Biochemist: The target is a DUF1127 domain-containing protein from Rhodobacterales: MAQVINFPSATTTSGFGHGLFSAIARAVADYRLFLRTLTELRALNDRELRDLGISRYSIREIAYDSVYGR

The starting nanobody, numbered sequentially along its chain, is: DVQLVESGGGLVQPGGSLRLSCAASESSGYGTIDAWYRQGPGEQRELVAVIVGESIIIYADSVKGRFTISRDNAKNMVYLLMSNLRPEDTAVYYCNRIDPLPWGQGTQVTVSS

This is the structural model for those sequences.
Amino acid sequence: MAQVINFPSATTTSGFGHGLFSAIARAVADYRLFLRTLTELRALNDRELRDLGISRYSIREIAYDSVYGR
Amino acid sequence: DVQLVESGGGLVQPGGSLRLSCAASESSGYGTIDAWYRQGPGEQRELVAVIVGESIIIYADSVKGRFTISRDNAKNMVYLLMSNLRPEDTAVYYCNRIDPLPWGQGTQVTVSS
């Protein structure tokens, strides 16, 4: 009755289970990828944007869609 | 230093096709945006295609529907498939990243009958 199995997993309050931790880790990785993509796209100069037919004001949306895919 | 090597250019008749390749000495890394540029005789270098992440592709209007950019990250290769080529596509083609590396020599594409 008093035998306690050692905490074999991160199912305690500190861990909230593997599924939640993995989801948070993926969300962080996606956000970092979004920020990097945004930084890269903002390096396009005005002529390059004109060549592609896109507005500098649409760059955030393009970066967001490239990672999150609406 | 990372080097970019373009290849696959050549002489082709109007309406023809070519596939250009871009080899990089190192992986582009996640979040890097690969691109193809071209420079015609007496013209400024222009951006013709970019690939953003895994799925977002943007083309210049002049090449939409005729050119296809793709990437093979396992091989550190970026491709440009050019179809229905026209004389105005004659140029030296360069690959690069949007945060650019030193330019390679490029590969000449000549579309002439």
């Amino acid at each position: 009755m008093a035998q306690v199995i050692n905490f074999p997993s991160a199912t305690t309050t500190s861990g909230f289970g593997h599924g939640l931790f993995s989801a948070i880790a993926r969300a962080v990785a996606d956000y970092r990828l979004f920020l990097r993509t945004l930084t890269e796209l903002r390096a396009l100069n005005d002529r390059e944007l004109r060549d592609l037919g896109i507005s500098r004001y649409s760059i955030r949306e393009i970066a967001y869609d490239s990672v999150y895919g609406r | 230093d990372v080097q970019l090597v373009e290849s696959g250019g050549g002489l082709v008749q109007p309406g023809g096709s070519l596939r250009l390749s871009c080899a990089a000495s190192e992986s582009s890394g996640y979040g890097t945006i690969d691109a193809w540029y071209r420079q015609g005789p007496g013209e400024q270098r222009e951006l013709v295609a970019v690939i953003v992440g895994e799925s977002i592709i943007i083309y210049a209007d002049s090449v939409k529907g005729r050119f296809t950019i793709s990437r093979d990250n396992a091989k550190n290769m970026v491709y440009l498939l050019m179809s229905n080529l026209r004389p105005e596509d004659t140029a030296v083609y360069y690959c690069n990243r949007i945060d650019p590396l030193p330019w390679g020599q490029g590969t000449q594409v000549t579309v002439s009958s």

Structural biologist: Every structure and outcome here is computed, and none is measured.

Biochemist: What do glycine 31 to serine and isoleucine 33 to tryptophan, in the binder's CDR1, do to affinity?

Structural biologist: They are predicted to lower it. Originally Gly31 grazes a target helix and Ile33 rests against target Glu40 and Leu41. The variant has no reliable pose, so crowding by tryptophan is only a guess. The starting design remains the running best.

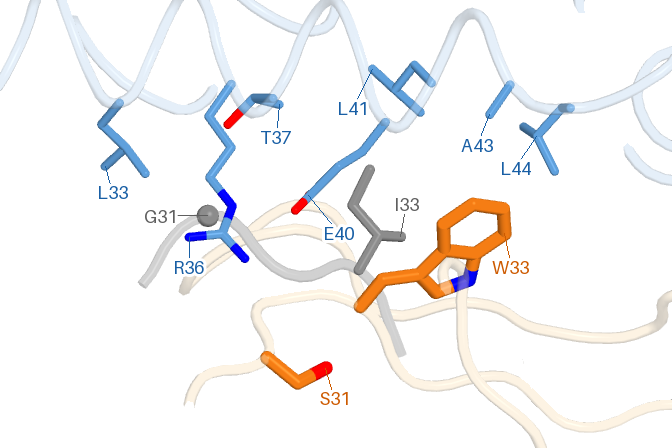
Isoleucine 33 to tryptophan and glycine 31 to serine, with old side chains gray, new ones orange, and target residues, including Glu40 and Leu41, blue. Only one of the repeated predictions is pictured each time, with dashes for its possible hydrogen bonds; the text counts only contacts that most of the models share.

Biochemist: Rank isoleucine 98 to valine, in CDR3, against the running best: which binds more strongly?

Structural biologist: Neither; they look equivalent in the predictions, so isoleucine stays. Valine still reaches target Leu44, suggesting that the extra carbon is dispensable. Binder Tyr37 loses its hydrogen bond to target Glu48 without evident cost.

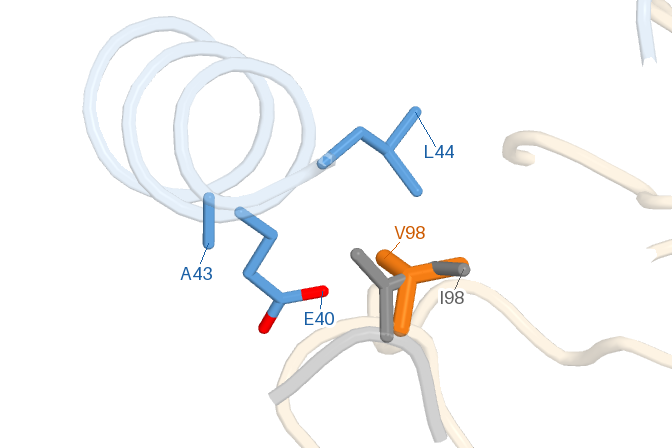
Isoleucine 98 to valine, beside target Glu40, Ala43 and Leu44.

Biochemist: Which direction does affinity move with valine 52 to glutamate and tyrosine 59 to glutamine, in CDR2?

Structural biologist: Sharply downward, as modelled. Val52 sits against target Ser66, while Tyr59 only brushes target Leu52. The variant cannot be placed confidently. Burying a charge at 52 could be costly, but either substitution may be responsible.

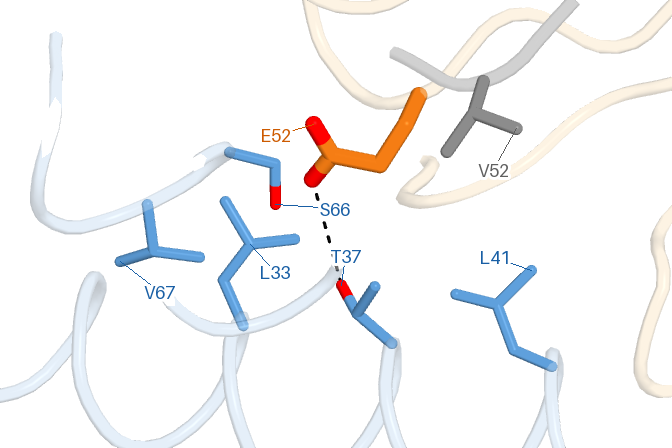
Valine 52 to glutamate, near target Leu41, Ser66 and Val67.

Biochemist: Does threonine 32 to serine, in CDR1, bring about stronger binding?

Structural biologist: No; predicted binding matches the running best. Threonine skims target Arg36 and serine skims target Glu40. Neither packs firmly, which may be why losing a methyl group matters little.

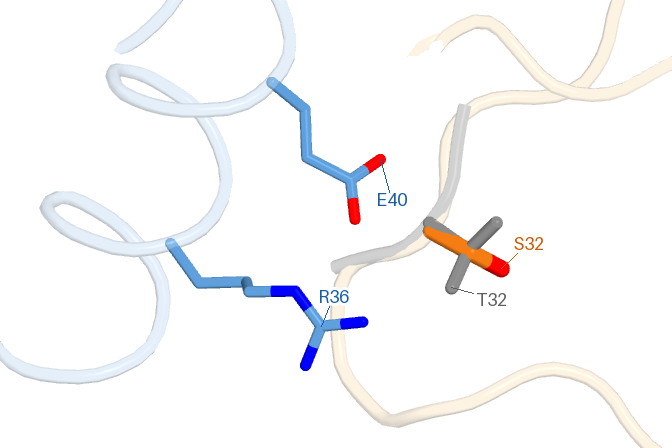
Threonine 32 to serine, with target Arg36 and Glu40.

Biochemist: What does aspartate 99 to tyrosine, in CDR3, do to affinity?

Structural biologist: Nothing meaningful; computed affinity holds steady. Aspartate puts a negative charge near target Glu40, whereas tyrosine leans on target Ala43. Relieving that repulsion sounds helpful, yet is not enough here, and the starting design stays.

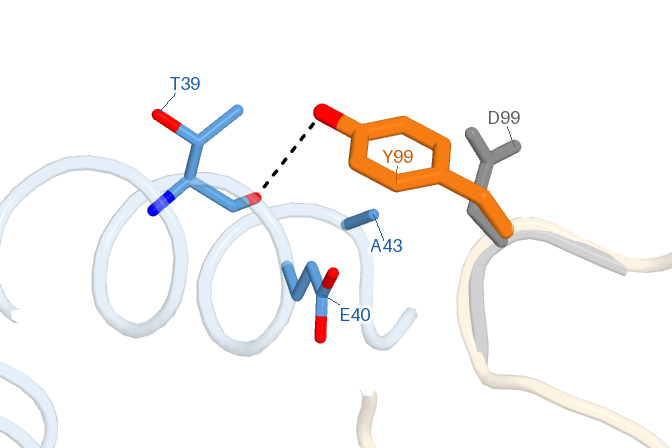
Aspartate 99 to tyrosine, near target Thr39, Glu40 and Ala43.

Biochemist: How does threonine 32 to leucine with aspartate 99 to asparagine rank against the running best?

Structural biologist: The variant is predicted to bind more strongly, and both substitutions carry forward. Where threonine hardly made contact, Leu32 lies across target Leu33, Arg36, Thr37 and Glu40; even charged residues offer carbon stretches for packing. Neutral Asn99 settles against target Glu40 without aspartate's repulsion. Either could supply the gain, which comes despite losing binder Tyr37's hydrogen bond.

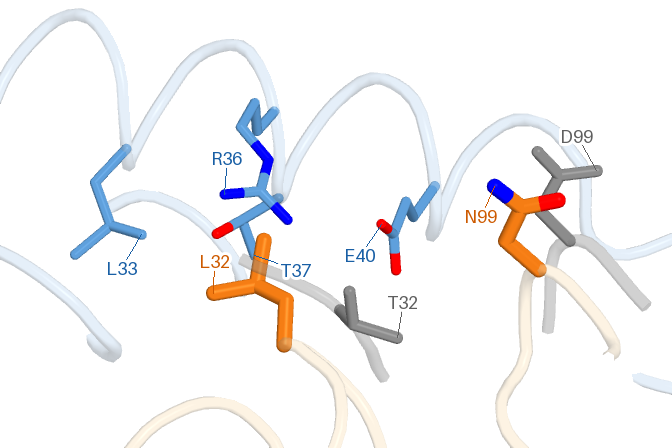
Threonine 32 to leucine and aspartate 99 to asparagine, with target Leu33, Arg36, Thr37 and Glu40.

Biochemist: Which way does affinity go with isoleucine 56 to threonine, in CDR2, plus isoleucine 98 to valine?

Structural biologist: Nowhere; predicted affinity stays put, and neither is kept. Thr56 retains target Ser66 but gives up target Asp65, while Val98 meets target Glu40 as well as Leu44. Smaller branched side chains seem tolerated at both positions.

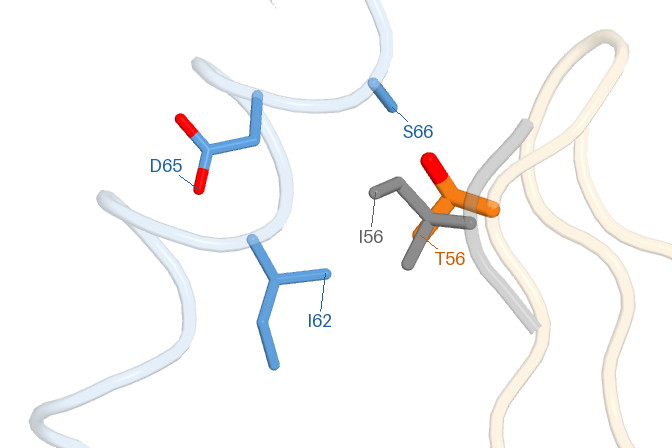
Isoleucine 56 to threonine, beside target Ile62, Asp65 and Ser66.

Biochemist: Do valine 52 to tyrosine and tyrosine 59 to leucine strengthen binding?

Structural biologist: No, modelled binding weakens greatly, and no dependable pose emerges. A ring may not fit where compact Val52 meets target Ser66. However, binder Tyr59 changes again too, and could matter beyond its faint contact with target Leu52.

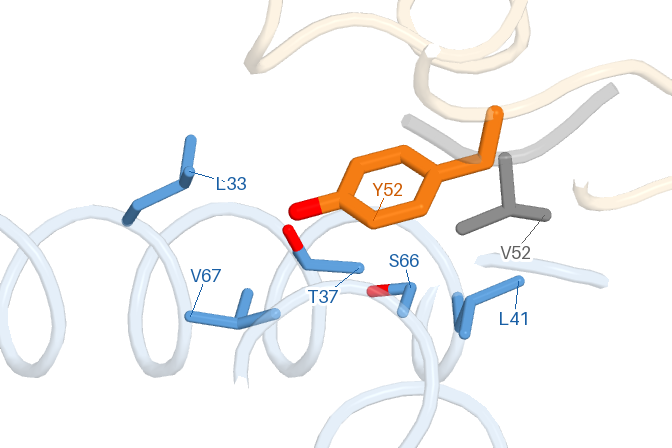
Valine 52 to tyrosine, laid onto the earlier design's pose, near target Leu41, Ser66 and Val67.

Biochemist: What do leucine 32 to methionine and isoleucine 58 to asparagine do to affinity?

Structural biologist: They lower it severely in the prediction. Ile58, in CDR2, normally nestles against target Leu52, Ile54 and Ile62, a hydrophobic patch that probably suits an amide poorly. Methionine might also disturb Leu32's packing along the target helix. Without a trustworthy pose, both explanations remain tentative.

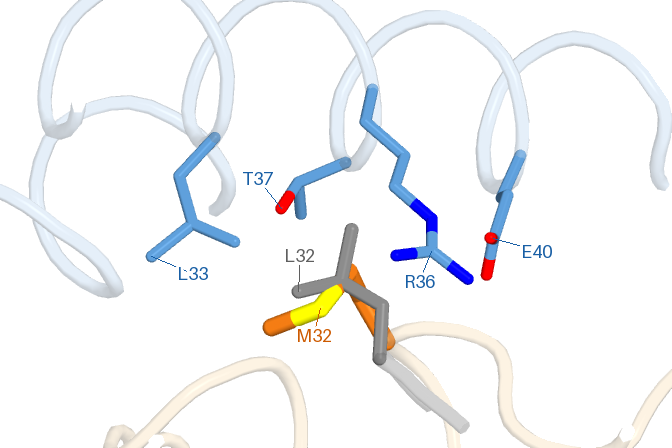
Leucine 32 to methionine, with target Leu33, Arg36, Thr37 and Glu40.

Biochemist: Rank leucine 32 to phenylalanine with isoleucine 58 to leucine against the running best.

Structural biologist: The running best is expected to bind far more strongly. Phe32 keeps only target Arg36 from leucine's broad footprint. Leu58 holds target Leu52 and Ile54 but loses Ile62, and binder Gln44 stops packing against target Arg47. Both replacements are hydrophobic, so shape seems to matter, though their effects cannot be separated.

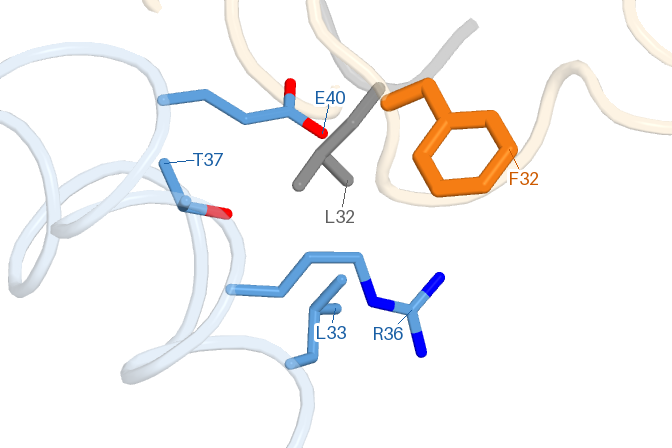
Leucine 32 to phenylalanine, with target Leu33, Arg36, Thr37 and Glu40.

Biochemist: Where does affinity move with isoleucine 33 to phenylalanine and tyrosine 59 to asparagine?

Structural biologist: Steeply downward, by prediction. Phe33 adds target Glu40 to the existing Leu41 contact, and Asn59 grazes target Leu52 as tyrosine did. Binder Asn99 leaves target Glu40, while binder Tyr37 regains its hydrogen bond. These contacts do not explain so large a drop.

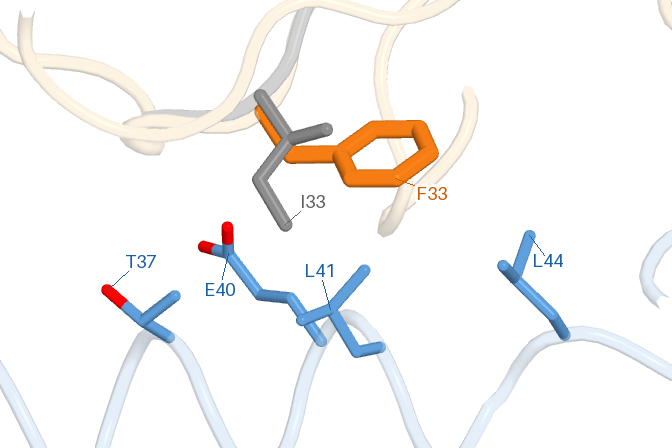
Isoleucine 33 to phenylalanine, near target Glu40, Leu41 and Leu44.

Biochemist: Do isoleucine 33 to valine and isoleucine 98 to valine bring about stronger binding?

Structural biologist: Yes, stronger binding is predicted, and both join the running best. Val33 keeps target Leu41, Val98 keeps target Leu44, and each adds target Glu40. Binder Val52 now reaches target Leu41, and binder Asn99 reaches target Ala43. Trimming may let the loops sit closer. Val98 was neutral earlier, which points toward Val33, but the pair may act together.

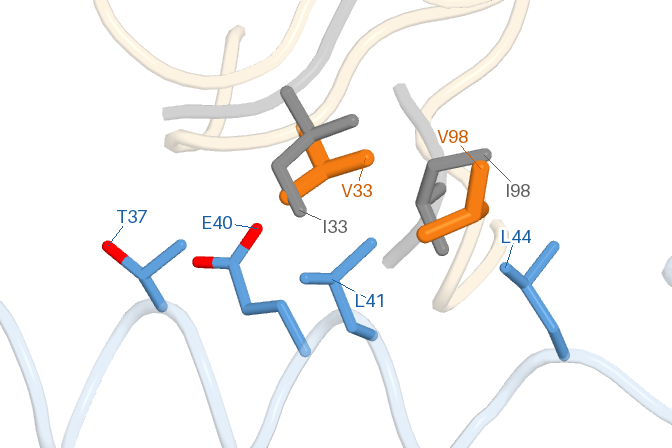
Isoleucines 33 and 98 to valine, with target Glu40, Leu41 and Leu44.

Biochemist: What do leucine 32 to proline and isoleucine 56 to threonine do to affinity?

Structural biologist: Computed affinity holds steady, so neither is adopted. Proline's nonpolar ring covers the same target residues as leucine, perhaps explaining the tolerance, and Thr56 again loses target Asp65. Binder Val33 gains target Thr37 and binder Arg45 gains a backbone hydrogen bond to target Arg47, but binder Arg97 approaches the similarly charged target Arg36.

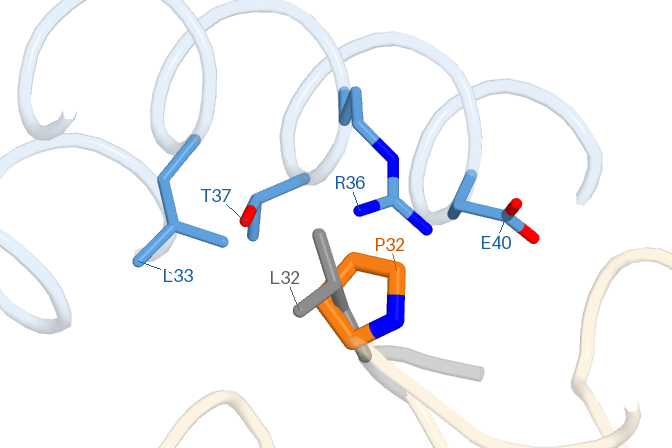
Leucine 32 to proline, with target Leu33, Arg36, Thr37 and Glu40.

Biochemist: Which binds more strongly, the running best or a variant with glycine 53 to leucine, in CDR2?

Structural biologist: The variant appears stronger in the predictions and becomes the running best. Glycine has no lasting contact, whereas leucine spans target Leu33, Ser66 and Val67, probably covering exposed nonpolar surface. Binder Ser55 gains a hydrogen bond to the backbone of target Ser66, and binder Ile56 takes over from Val52 against target Ile62. Here a single substitution earns the credit.

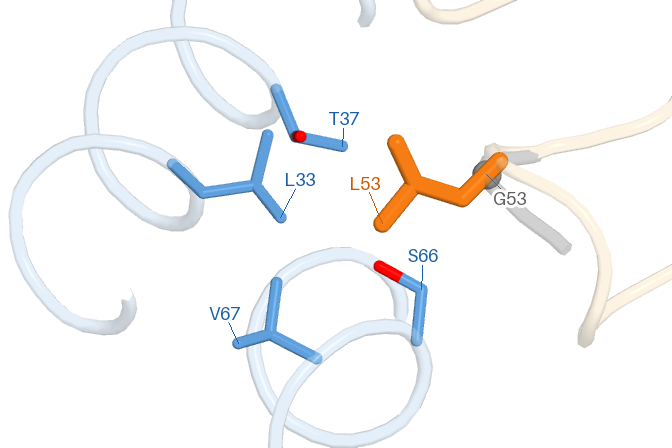
Glycine 53 to leucine, near target Leu33, Ser66 and Val67.

Biochemist: Which direction does affinity take with leucine 53 to aspartate and serine 55 to asparagine?

Structural biologist: Far downward, as computed. Asp53 loses leucine's packing and merely brushes target Ser66, while Asn55 preserves the backbone hydrogen bond. Binder Val52 and Asn99 also lose target Leu41 and Ala43, respectively. A short, charged side chain facing nonpolar surface is the likelier cause.

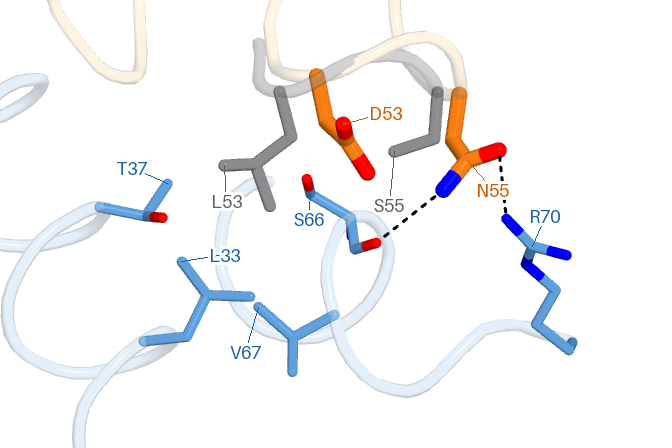
Leucine 53 to aspartate and serine 55 to asparagine, near target Leu33, Ser66 and Val67.

Biochemist: Does asparagine 99 to glycine produce stronger binding?

Structural biologist: No, predicted binding weakens. Asparagine rests on target Ala43, and glycine makes no steady contact. Binder Val33 and Tyr37 gain hydrogen bonds to target Glu40 and Glu48, respectively, but lost packing or a looser loop apparently outweighs them.

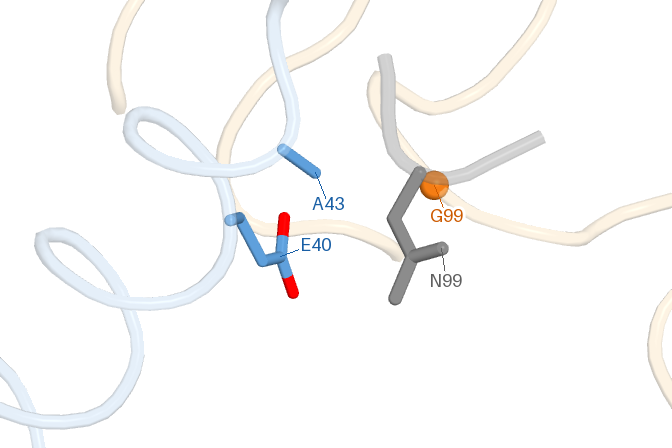
Asparagine 99 to glycine, beside target Glu40 and Ala43.

Biochemist: What do leucine 53 to lysine and serine 55 to threonine do to affinity?

Structural biologist: They are expected to lower it. Lysine's long chain keeps leucine's partners, and both Lys53 and Thr55 hydrogen-bond to the backbone of target Ser66. Binder Val52 loses target Leu41, although CDR1 gains backbone hydrogen bonds to target Glu40. The contacts give no clear explanation; partly burying lysine's charge may be the cost.

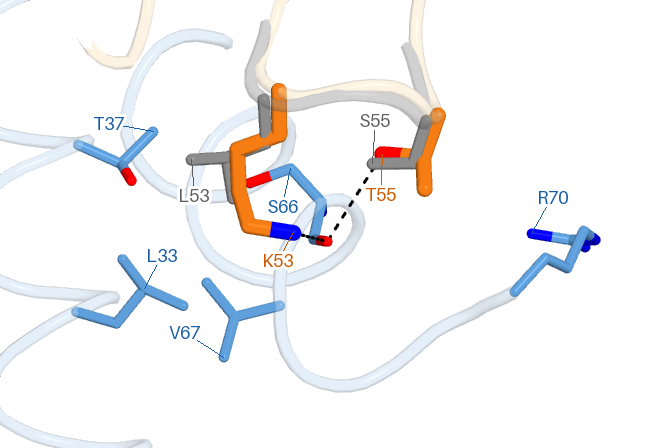
Leucine 53 to lysine and serine 55 to threonine, near target Leu33, Ser66 and Val67.

Biochemist: Rank isoleucine 58 to leucine plus asparagine 99 to glycine against the running best.

Structural biologist: The running best has the stronger modelled binding. Leu58 keeps target Leu52 but loses Ile54 and Ile62, and Gly99 again gives up target Ala43. Glycine alone already fares worse, so leucine's share is uncertain.

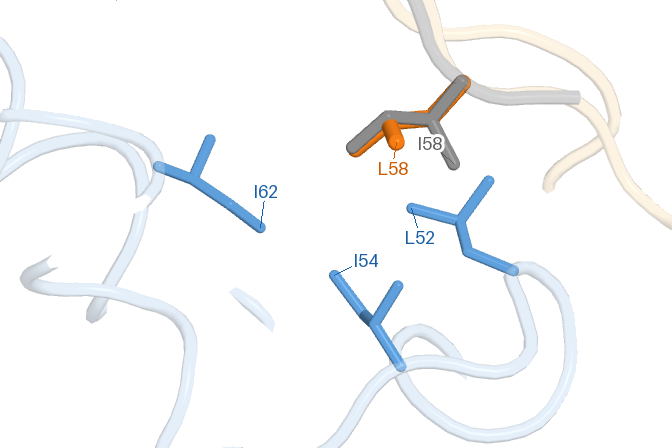
Isoleucine 58 to leucine, with target Leu52, Ile54 and Ile62.

Biochemist: Which design is best overall?

Structural biologist: The one carrying Leu32, Val33, Leu53, Val98 and Asn99. It has a confidently modelled interface and is predicted to bind far more strongly than the start: DVQLVESGGGLVQPGGSLRLSCAASESSGYGLVDAWYRQGPGEQRELVAVIVLESIIIYADSVKGRFTISRDNAKNMVYLLMSNLRPEDTAVYYCNRVNPLPWGQGTQVTVSS

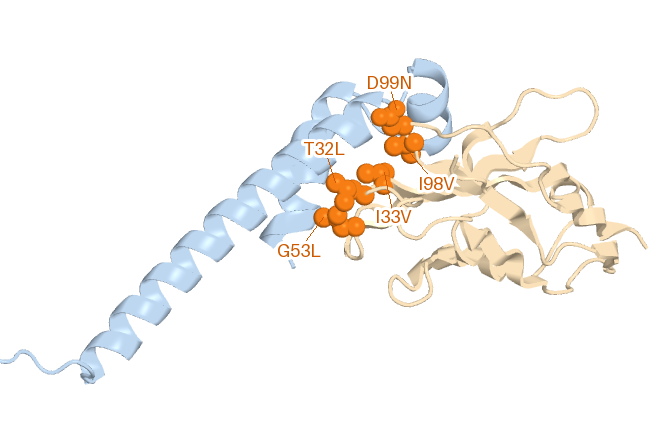
The final complex, with the target pale blue, the binder pale orange, and side chains that differ from the start as orange spheres.

Biochemist: What does this target want from a binder?

Structural biologist: The predictions favor closely fitted nonpolar side chains against its helices. The clearest case is binder Leu53, against target Leu33, Ser66 and Val67. They also favor leucine or proline at binder position 32, compact valines at 33, 52 and 98 around target Leu41 and Leu44, and Ile58 on the patch of target Leu52, Ile54 and Ile62. Binder Leu47 and Val50, never varied, also cover target Leu52. Among polar binder residues, Ser55 supplies a hydrogen bond and neutral Asn99 supplies packing.

The predictions disfavor glycine at 99 and variants with charge at 52 or 53, aromatic bulk at 32, 33 or 52, or replacements for Ile58 or Tyr59. Apart from the glycine, those warnings come from paired substitutions and are less certain. Extra hydrogen bonds alone are a poor guide, since several variants gain them while losing predicted affinity.